Q: The target is a YcfA family protein from Planktothrix: MPKKVGELKQMLMLQKAGFILLPKRGKGSHSYWIHPLLPKPVVLSGKDSKDAKNYQEKDIMASIKEPEQLEQGDEQ

The starting minibinder is: SEEEKKRRVIEKMEEVVFGDARLYNELRRLIRSGAPKEEIGRLIRFIERQIRENDRWYREEAEPYLTEKEKDMLERAKQAPLKLIERWRRRNA

Computed backbone of the complex, before any changes:
Amino acid sequence: MPKKVGELKQMLMLQKAGFILLPKRGKGSHSYWIHPLLPKPVVLSGKDSKDAKNYQEKDIMASIKEPEQLEQGDEQ
Amino acid sequence: SEEEKKRRVIEKMEEVVFGDARLYNELRRLIRSGAPKEEIGRLIRFIERQIRENDRWYREEAEPYLTEKEKDMLERAKQAPLKLIERWRRRNA
């Protein structure tokens, strides 16, 4: 079962994930998320009720995991 | 106008966060690849200059226009390269 776009947003909203949502006006259904270890915004398009496309789910999951991997690699 | 100032501050905040994150990732790459200490040192001094300039901007222009979450994001972005610099200096003291 594909995840909904809203489920991916909820994963980004988790405090331990470390993202914040940028307030963007006039962008329709796009949301922009930033993380202090990622040099580019994470962009998620689509209404919450829509099924996420495969690439969207892959991209969001990778973006959530990358900061964790960086932090783990920085520890001895 | 106040709205224009706020918009410019938010745009700059994004640039600062992404810039610090990019510098963190570049420094991390150099350290992990075993780049010469002189090259790492030059990048560290560049990062520290950028942080000083960003801190000035924050104090002089940005702080009144930022939410607590945005302030926290800026601080976390700044600390990422600083923690890496501190660890590298201890190991190479």

A: All structures and binding outcomes here are computed predictions, not experimental measurements.

Q: Does F18H make this a better binder?

A: Yes, it is predicted to. In the binder's first helix, Phe18 rests against target Ile34, Pro39, Lys40 and Pro41. The smaller, more polar histidine keeps all but Ile34, which binder Val17 picks up, while binder Ile10 gains target Pro23. The smaller ring may let the helix settle more favorably. This mutant becomes the running best.

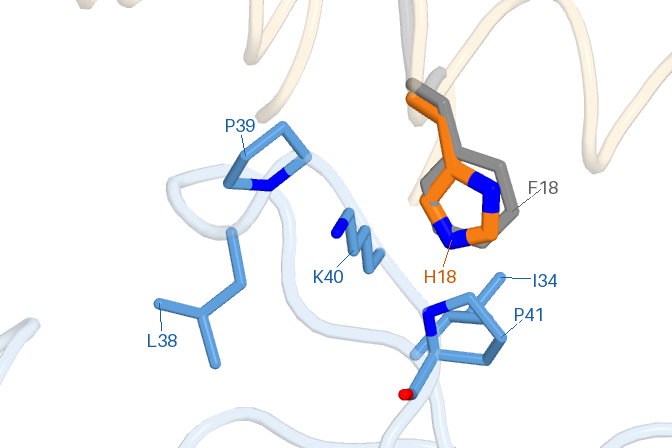
F18H is shown with the old side chain gray, the new one orange, and target Ile34 and Leu38 through Pro41 blue. Only one of the repeated predictions is pictured each time, with dashes for its possible hydrogen bonds; only those that persist from model to model count as bonds in the text.

Q: Do A21Y and A77L together weaken or strengthen binding?

A: They greatly weaken predicted binding. Binder Ala21 sits against target Leu37 and Leu38, and Ala77, in the binder's third helix, against target Pro36. With both enlarged, the binder cannot be placed reliably. Crowding is plausible, but neither mutation can be singled out, and both are dropped.

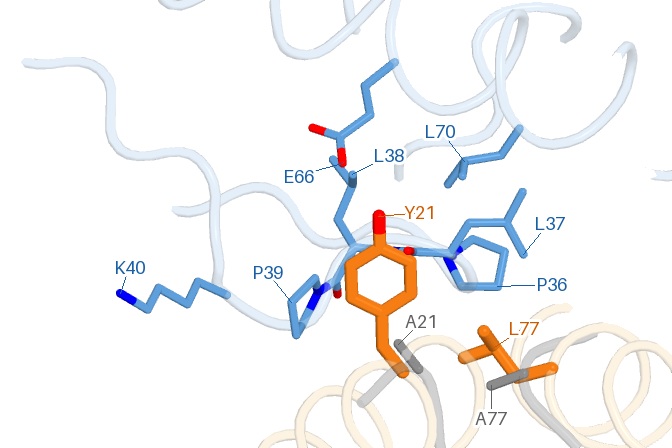
A21Y and A77L are laid onto the earlier pose beside target Pro36 through Lys40, Glu66 and Leu70.

Q: How does binding shift, if at all, with E14V and E70Q?

A: Predicted binding shifts upward. Binder Val14 keeps the glutamate's contact with target Leu22, and binder Glu11 takes over the salt bridge to target Arg25, though binder Val17 loses target Ile34. Binder residue 70 only grazes target Ile20 and Pro23 either way. Valine may be a better nonpolar neighbor for leucine, but the credit cannot be divided. Both mutations join F18H in the running best.

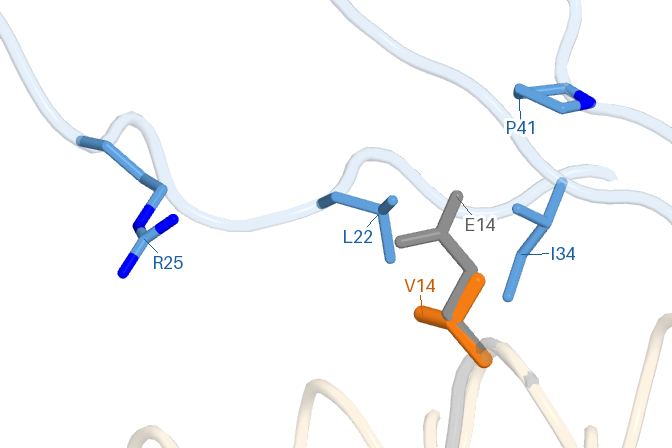
E14V is shown with target Leu22, Arg25, Ile34 and Pro41.

Q: Does A21F improve complementarity at the interface?

A: No, modelled binding worsens sharply. Binder Ala21 now nestles against target Leu37, Leu38 and Pro39, whereas phenylalanine leaves no dependable bound arrangement. Since this is a lone mutation, it suggests that the target loop lies too close to admit a ring. Alanine stays.

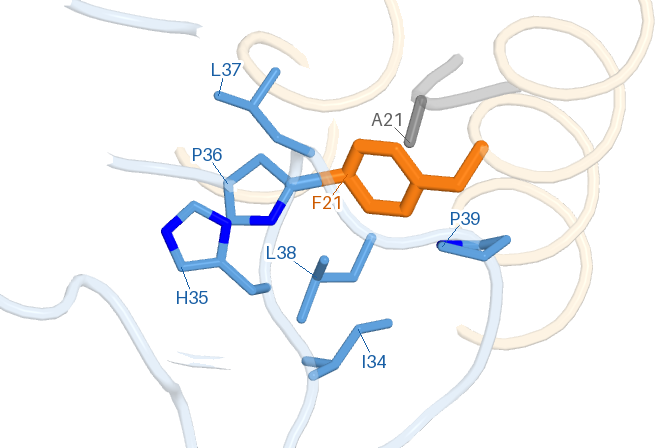
A21F is shown with target Ile34 through Pro39.

Q: What is the expected affinity change for I10L with A77L?

A: A large predicted decrease, so neither is kept. Binder Ile10 and Ala77 touch target Pro23 and Pro36, respectively, but the mutant's position on the target is uncertain. A77L has now appeared in two poor pairs, which makes its bulk suspect without clearing I10L.

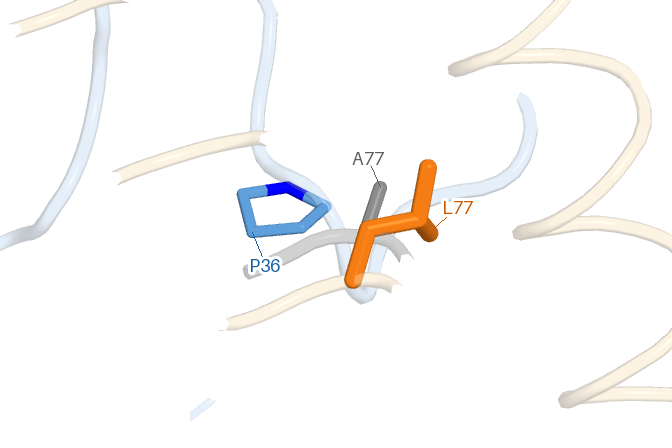
A77L is shown with target Pro36.

Q: Does R28H make for a better binder?

A: No, a far worse one in the prediction. Binder Arg28 lies along target Leu70, hydrogen-bonds to its backbone and forms a salt bridge with target Asp74. Histidine still touches Leu70 and hydrogen-bonds to Asp74, but loses the backbone bond and the bridge, probably because it is shorter and mostly uncharged. Arginine stays.

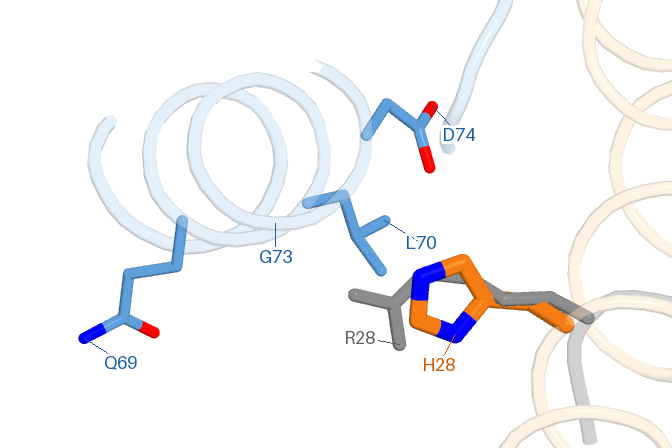
R28H is shown with target Gln69, Leu70, Gly73 and Asp74.

Q: Does M13S weaken or strengthen binding?

A: It weakens computed binding greatly. Binder Met13 only brushes target Leu22 and Ile34, and serine makes no lasting contact. Binder Arg22 gains target Pro39, but binder Ile10, Glu11 and Ala21 lose target Pro23, Arg25 and Pro39, respectively. Methionine may help seat the first helix, and it is retained.

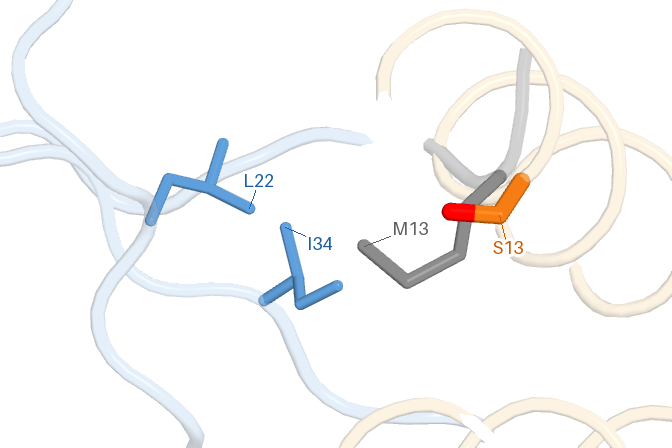
M13S is shown with target Leu22 and Ile34.

Q: How does binding shift, if at all, with I10S and R91Q?

A: It is predicted to shift downward. Binder residue 10 loses its nonpolar contact with target Pro23, and binder residue 91 its faint touch on target Gln76. Binder Ala21 and Arg76 also part from target Pro39 and Gly18, respectively, although binder Met13 settles against target Ile34. Either mutation could be responsible, and neither carries forward.

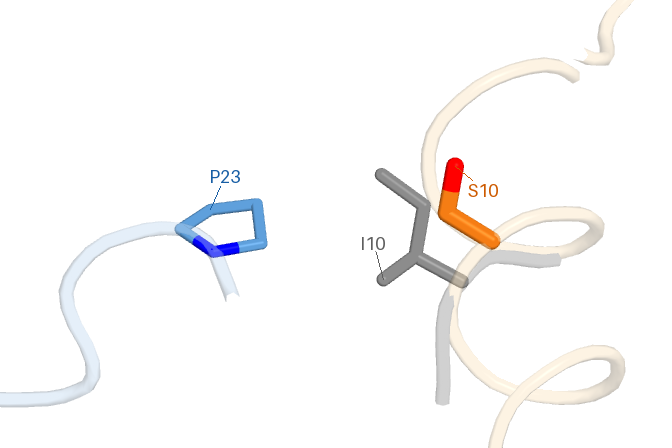
I10S is shown with target Pro23.

Q: Does M13D improve the fit at the interface?

A: No, predicted binding becomes far worse. Aspartate gives up methionine's light contact with target Leu22 and Ile34. As with serine, binder Ile10 loses target Pro23, and binder Arg22 replaces Ala21 against target Pro39. Binder Arg76 also loses its hydrogen bond to target Gly18. A short, charged side chain probably suits this nonpolar patch poorly, and the running best stands.

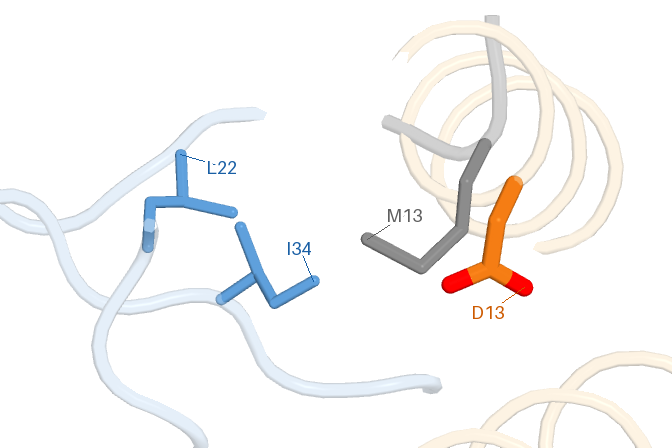
M13D is shown with target Leu22 and Ile34.

Q: What affinity change is expected for N25L?

A: A predicted increase. Binder Asn25 hydrogen-bonds to the backbone of target Leu37. Leucine trades that bond for contact with target Pro39 and Leu70, spanning a loop and a helix. Burying nonpolar surface may be worth more here than a hydrogen bond that water could also supply. N25L enters the running best.

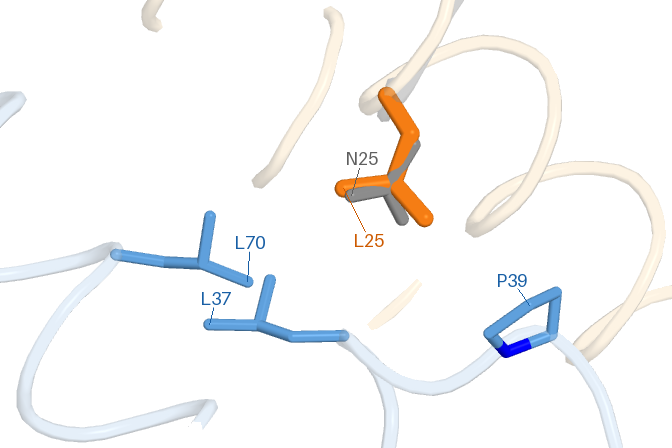
N25L is shown with target Leu37, Pro39 and Leu70.

Q: Do R28N and K69F make this a better binder?

A: No, it is predicted to be much worse, with no trustworthy placement on the target. Binder Arg28 holds target Leu70 and Asp74, while binder Lys69 merely skims target Ile20. Losing the salt bridge would fit the R28H result, though K69F may contribute. Both are set aside.

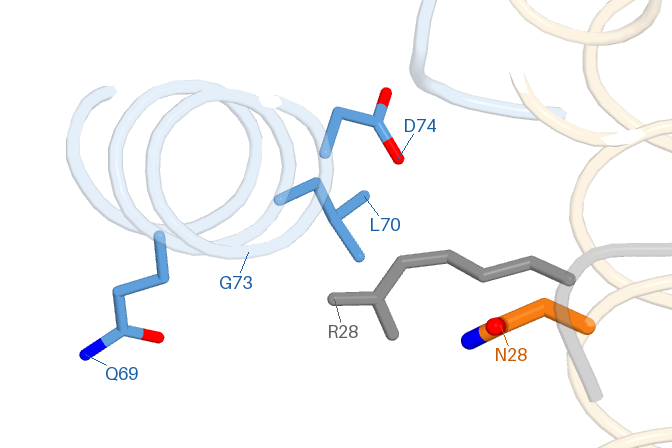
R28N is shown with target Gln69, Leu70, Gly73 and Asp74.

Q: Does R28W weaken or strengthen binding?

A: It severely weakens modelled binding. Tryptophan leans on target Gly73 and Asp74, but lacks arginine's salt bridge and its contact with target Leu70. Binder Arg76 also stops packing against target Gly18. Bulk seems no substitute for a long, positively charged side chain, and arginine remains.

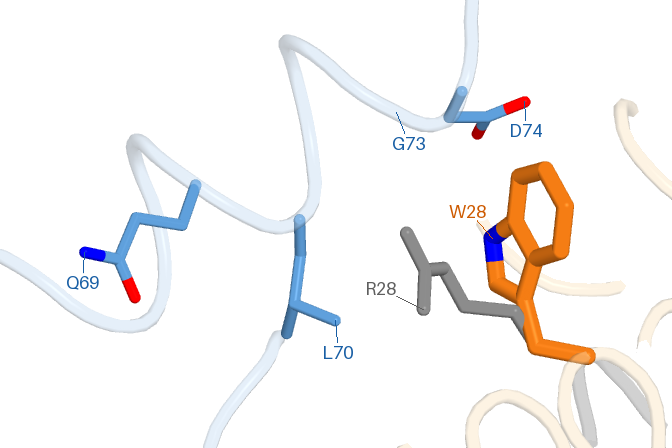
R28W is shown with target Gln69, Leu70, Gly73 and Asp74.

Q: Can you tell me how binding shifts, if at all, with M13Q?

A: It shifts downward in the prediction, so methionine stays. Glutamine still grazes target Ile34 but no longer Leu22, and binder Ala21 loses target Pro39. The drop is milder than those for serine and aspartate in the earlier running best, perhaps because glutamine, though polar, is closer to methionine in length.

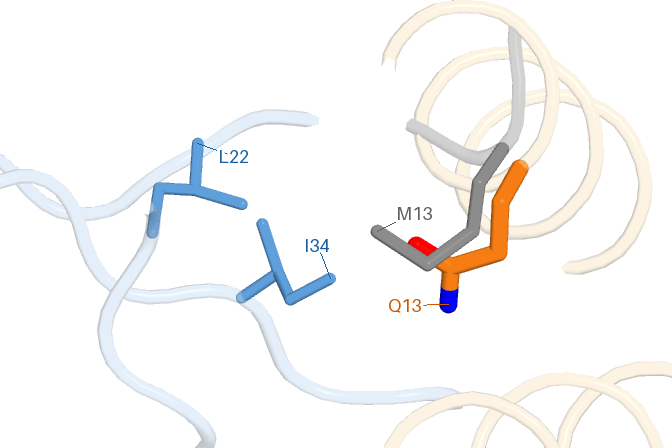
M13Q is shown with target Leu22 and Ile34.

Q: Do R28W and R76Y together improve complementarity?

A: No, computed binding worsens greatly, and no convincing complex emerges. Besides removing the bridge to target Asp74, this mutant replaces binder Arg76, which lies against target Gly18 and Pro36 and hydrogen-bonds to the Gly18 backbone. R28W is already very damaging alone, so the effect of R76Y is unclear. Neither is kept.

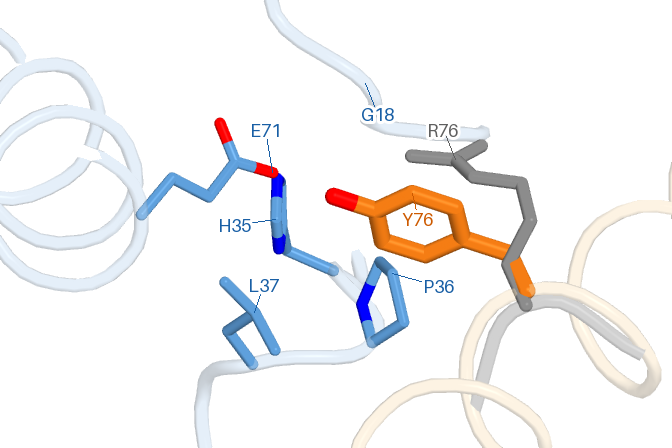
R76Y is laid onto the earlier pose beside target Gly18, His35, Pro36, Leu37 and Glu71.

Q: What is the expected affinity change for A21E with Q70G?

A: A steep predicted decrease, with the bound arrangement unresolved. Binder Ala21 fits against target Leu37, Leu38 and Pro39, while binder Gln70 hardly reaches target Ile20 and Pro23. Glutamate may force charge and bulk into a tight nonpolar spot, and glycine may loosen the third helix. The effects cannot be separated, and both mutations are dropped.

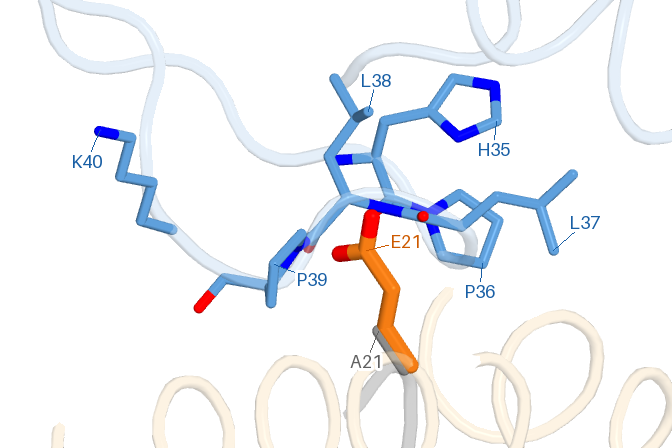
A21E is laid onto the earlier pose beside target His35 through Lys40.

Q: Does K69E make this a better binder?

A: No, predicted binding is about the same. Binder Lys69 scarcely meets target Ile20, and glutamate rests against it more fully. The contacts do not explain why this brings no gain. The running best keeps lysine.

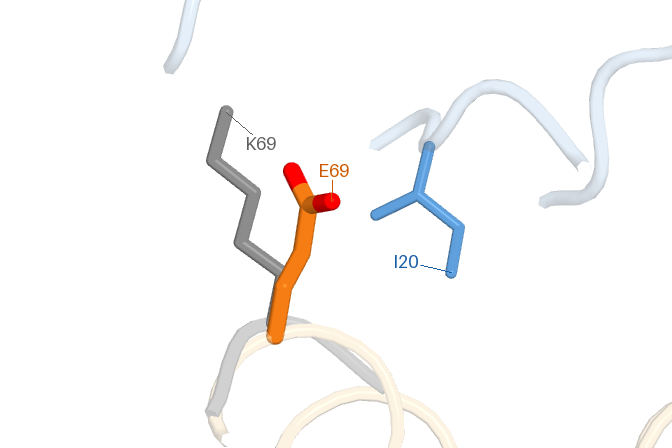
K69E is shown with target Ile20.

Q: Which design is best overall?

A: The one carrying E14V, F18H, N25L and E70Q. It is predicted to bind far better than the start, and its interface is modelled with confidence.

Its sequence is: SEEEKKRRVIEKMVEVVHGDARLYLELRRLIRSGAPKEEIGRLIRFIERQIRENDRWYREEAEPYLTEKQKDMLERAKQAPLKLIERWRRRNA

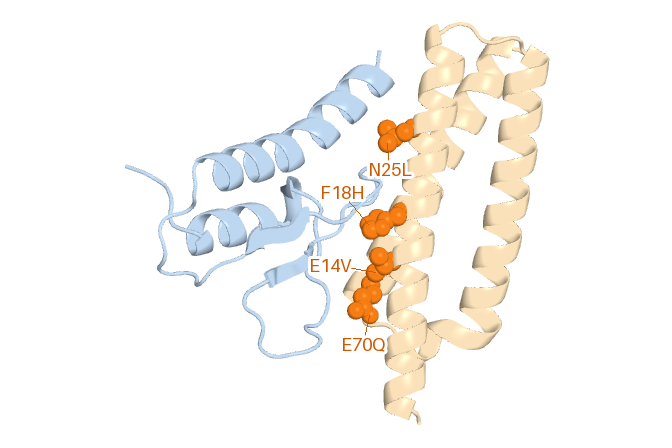
The whole final complex is shown with the target pale blue, the binder pale orange and side chains that differ from the start as orange spheres.

Q: What does this target want from a binder?

A: The predictions favor a largely nonpolar first helix against the target's loops. Binder Ile10 meets target Pro23, binder Val14 meets target Leu22 and Ile34, and binder Leu25 spans target Pro39 and Leu70. Along target Leu37 through Pro41, they favor a small alanine at binder position 21 and histidine over phenylalanine at 18. Long, nonpolar Met13 is preferred in the binder despite its slight contact.

Salt bridges flank this patch, from binder Glu11 to target Arg25 and from binder Arg28 to target Asp74. In the binder's third helix, Met73, Arg76 and Ala77 gather around target Pro36, though no mutant isolates their contributions.

The predictions argue against bulk at binder position 21, polar replacements for Met13 and giving up Arg28. Enlarging binder Ala77 also looks risky, on the weaker evidence of paired mutations.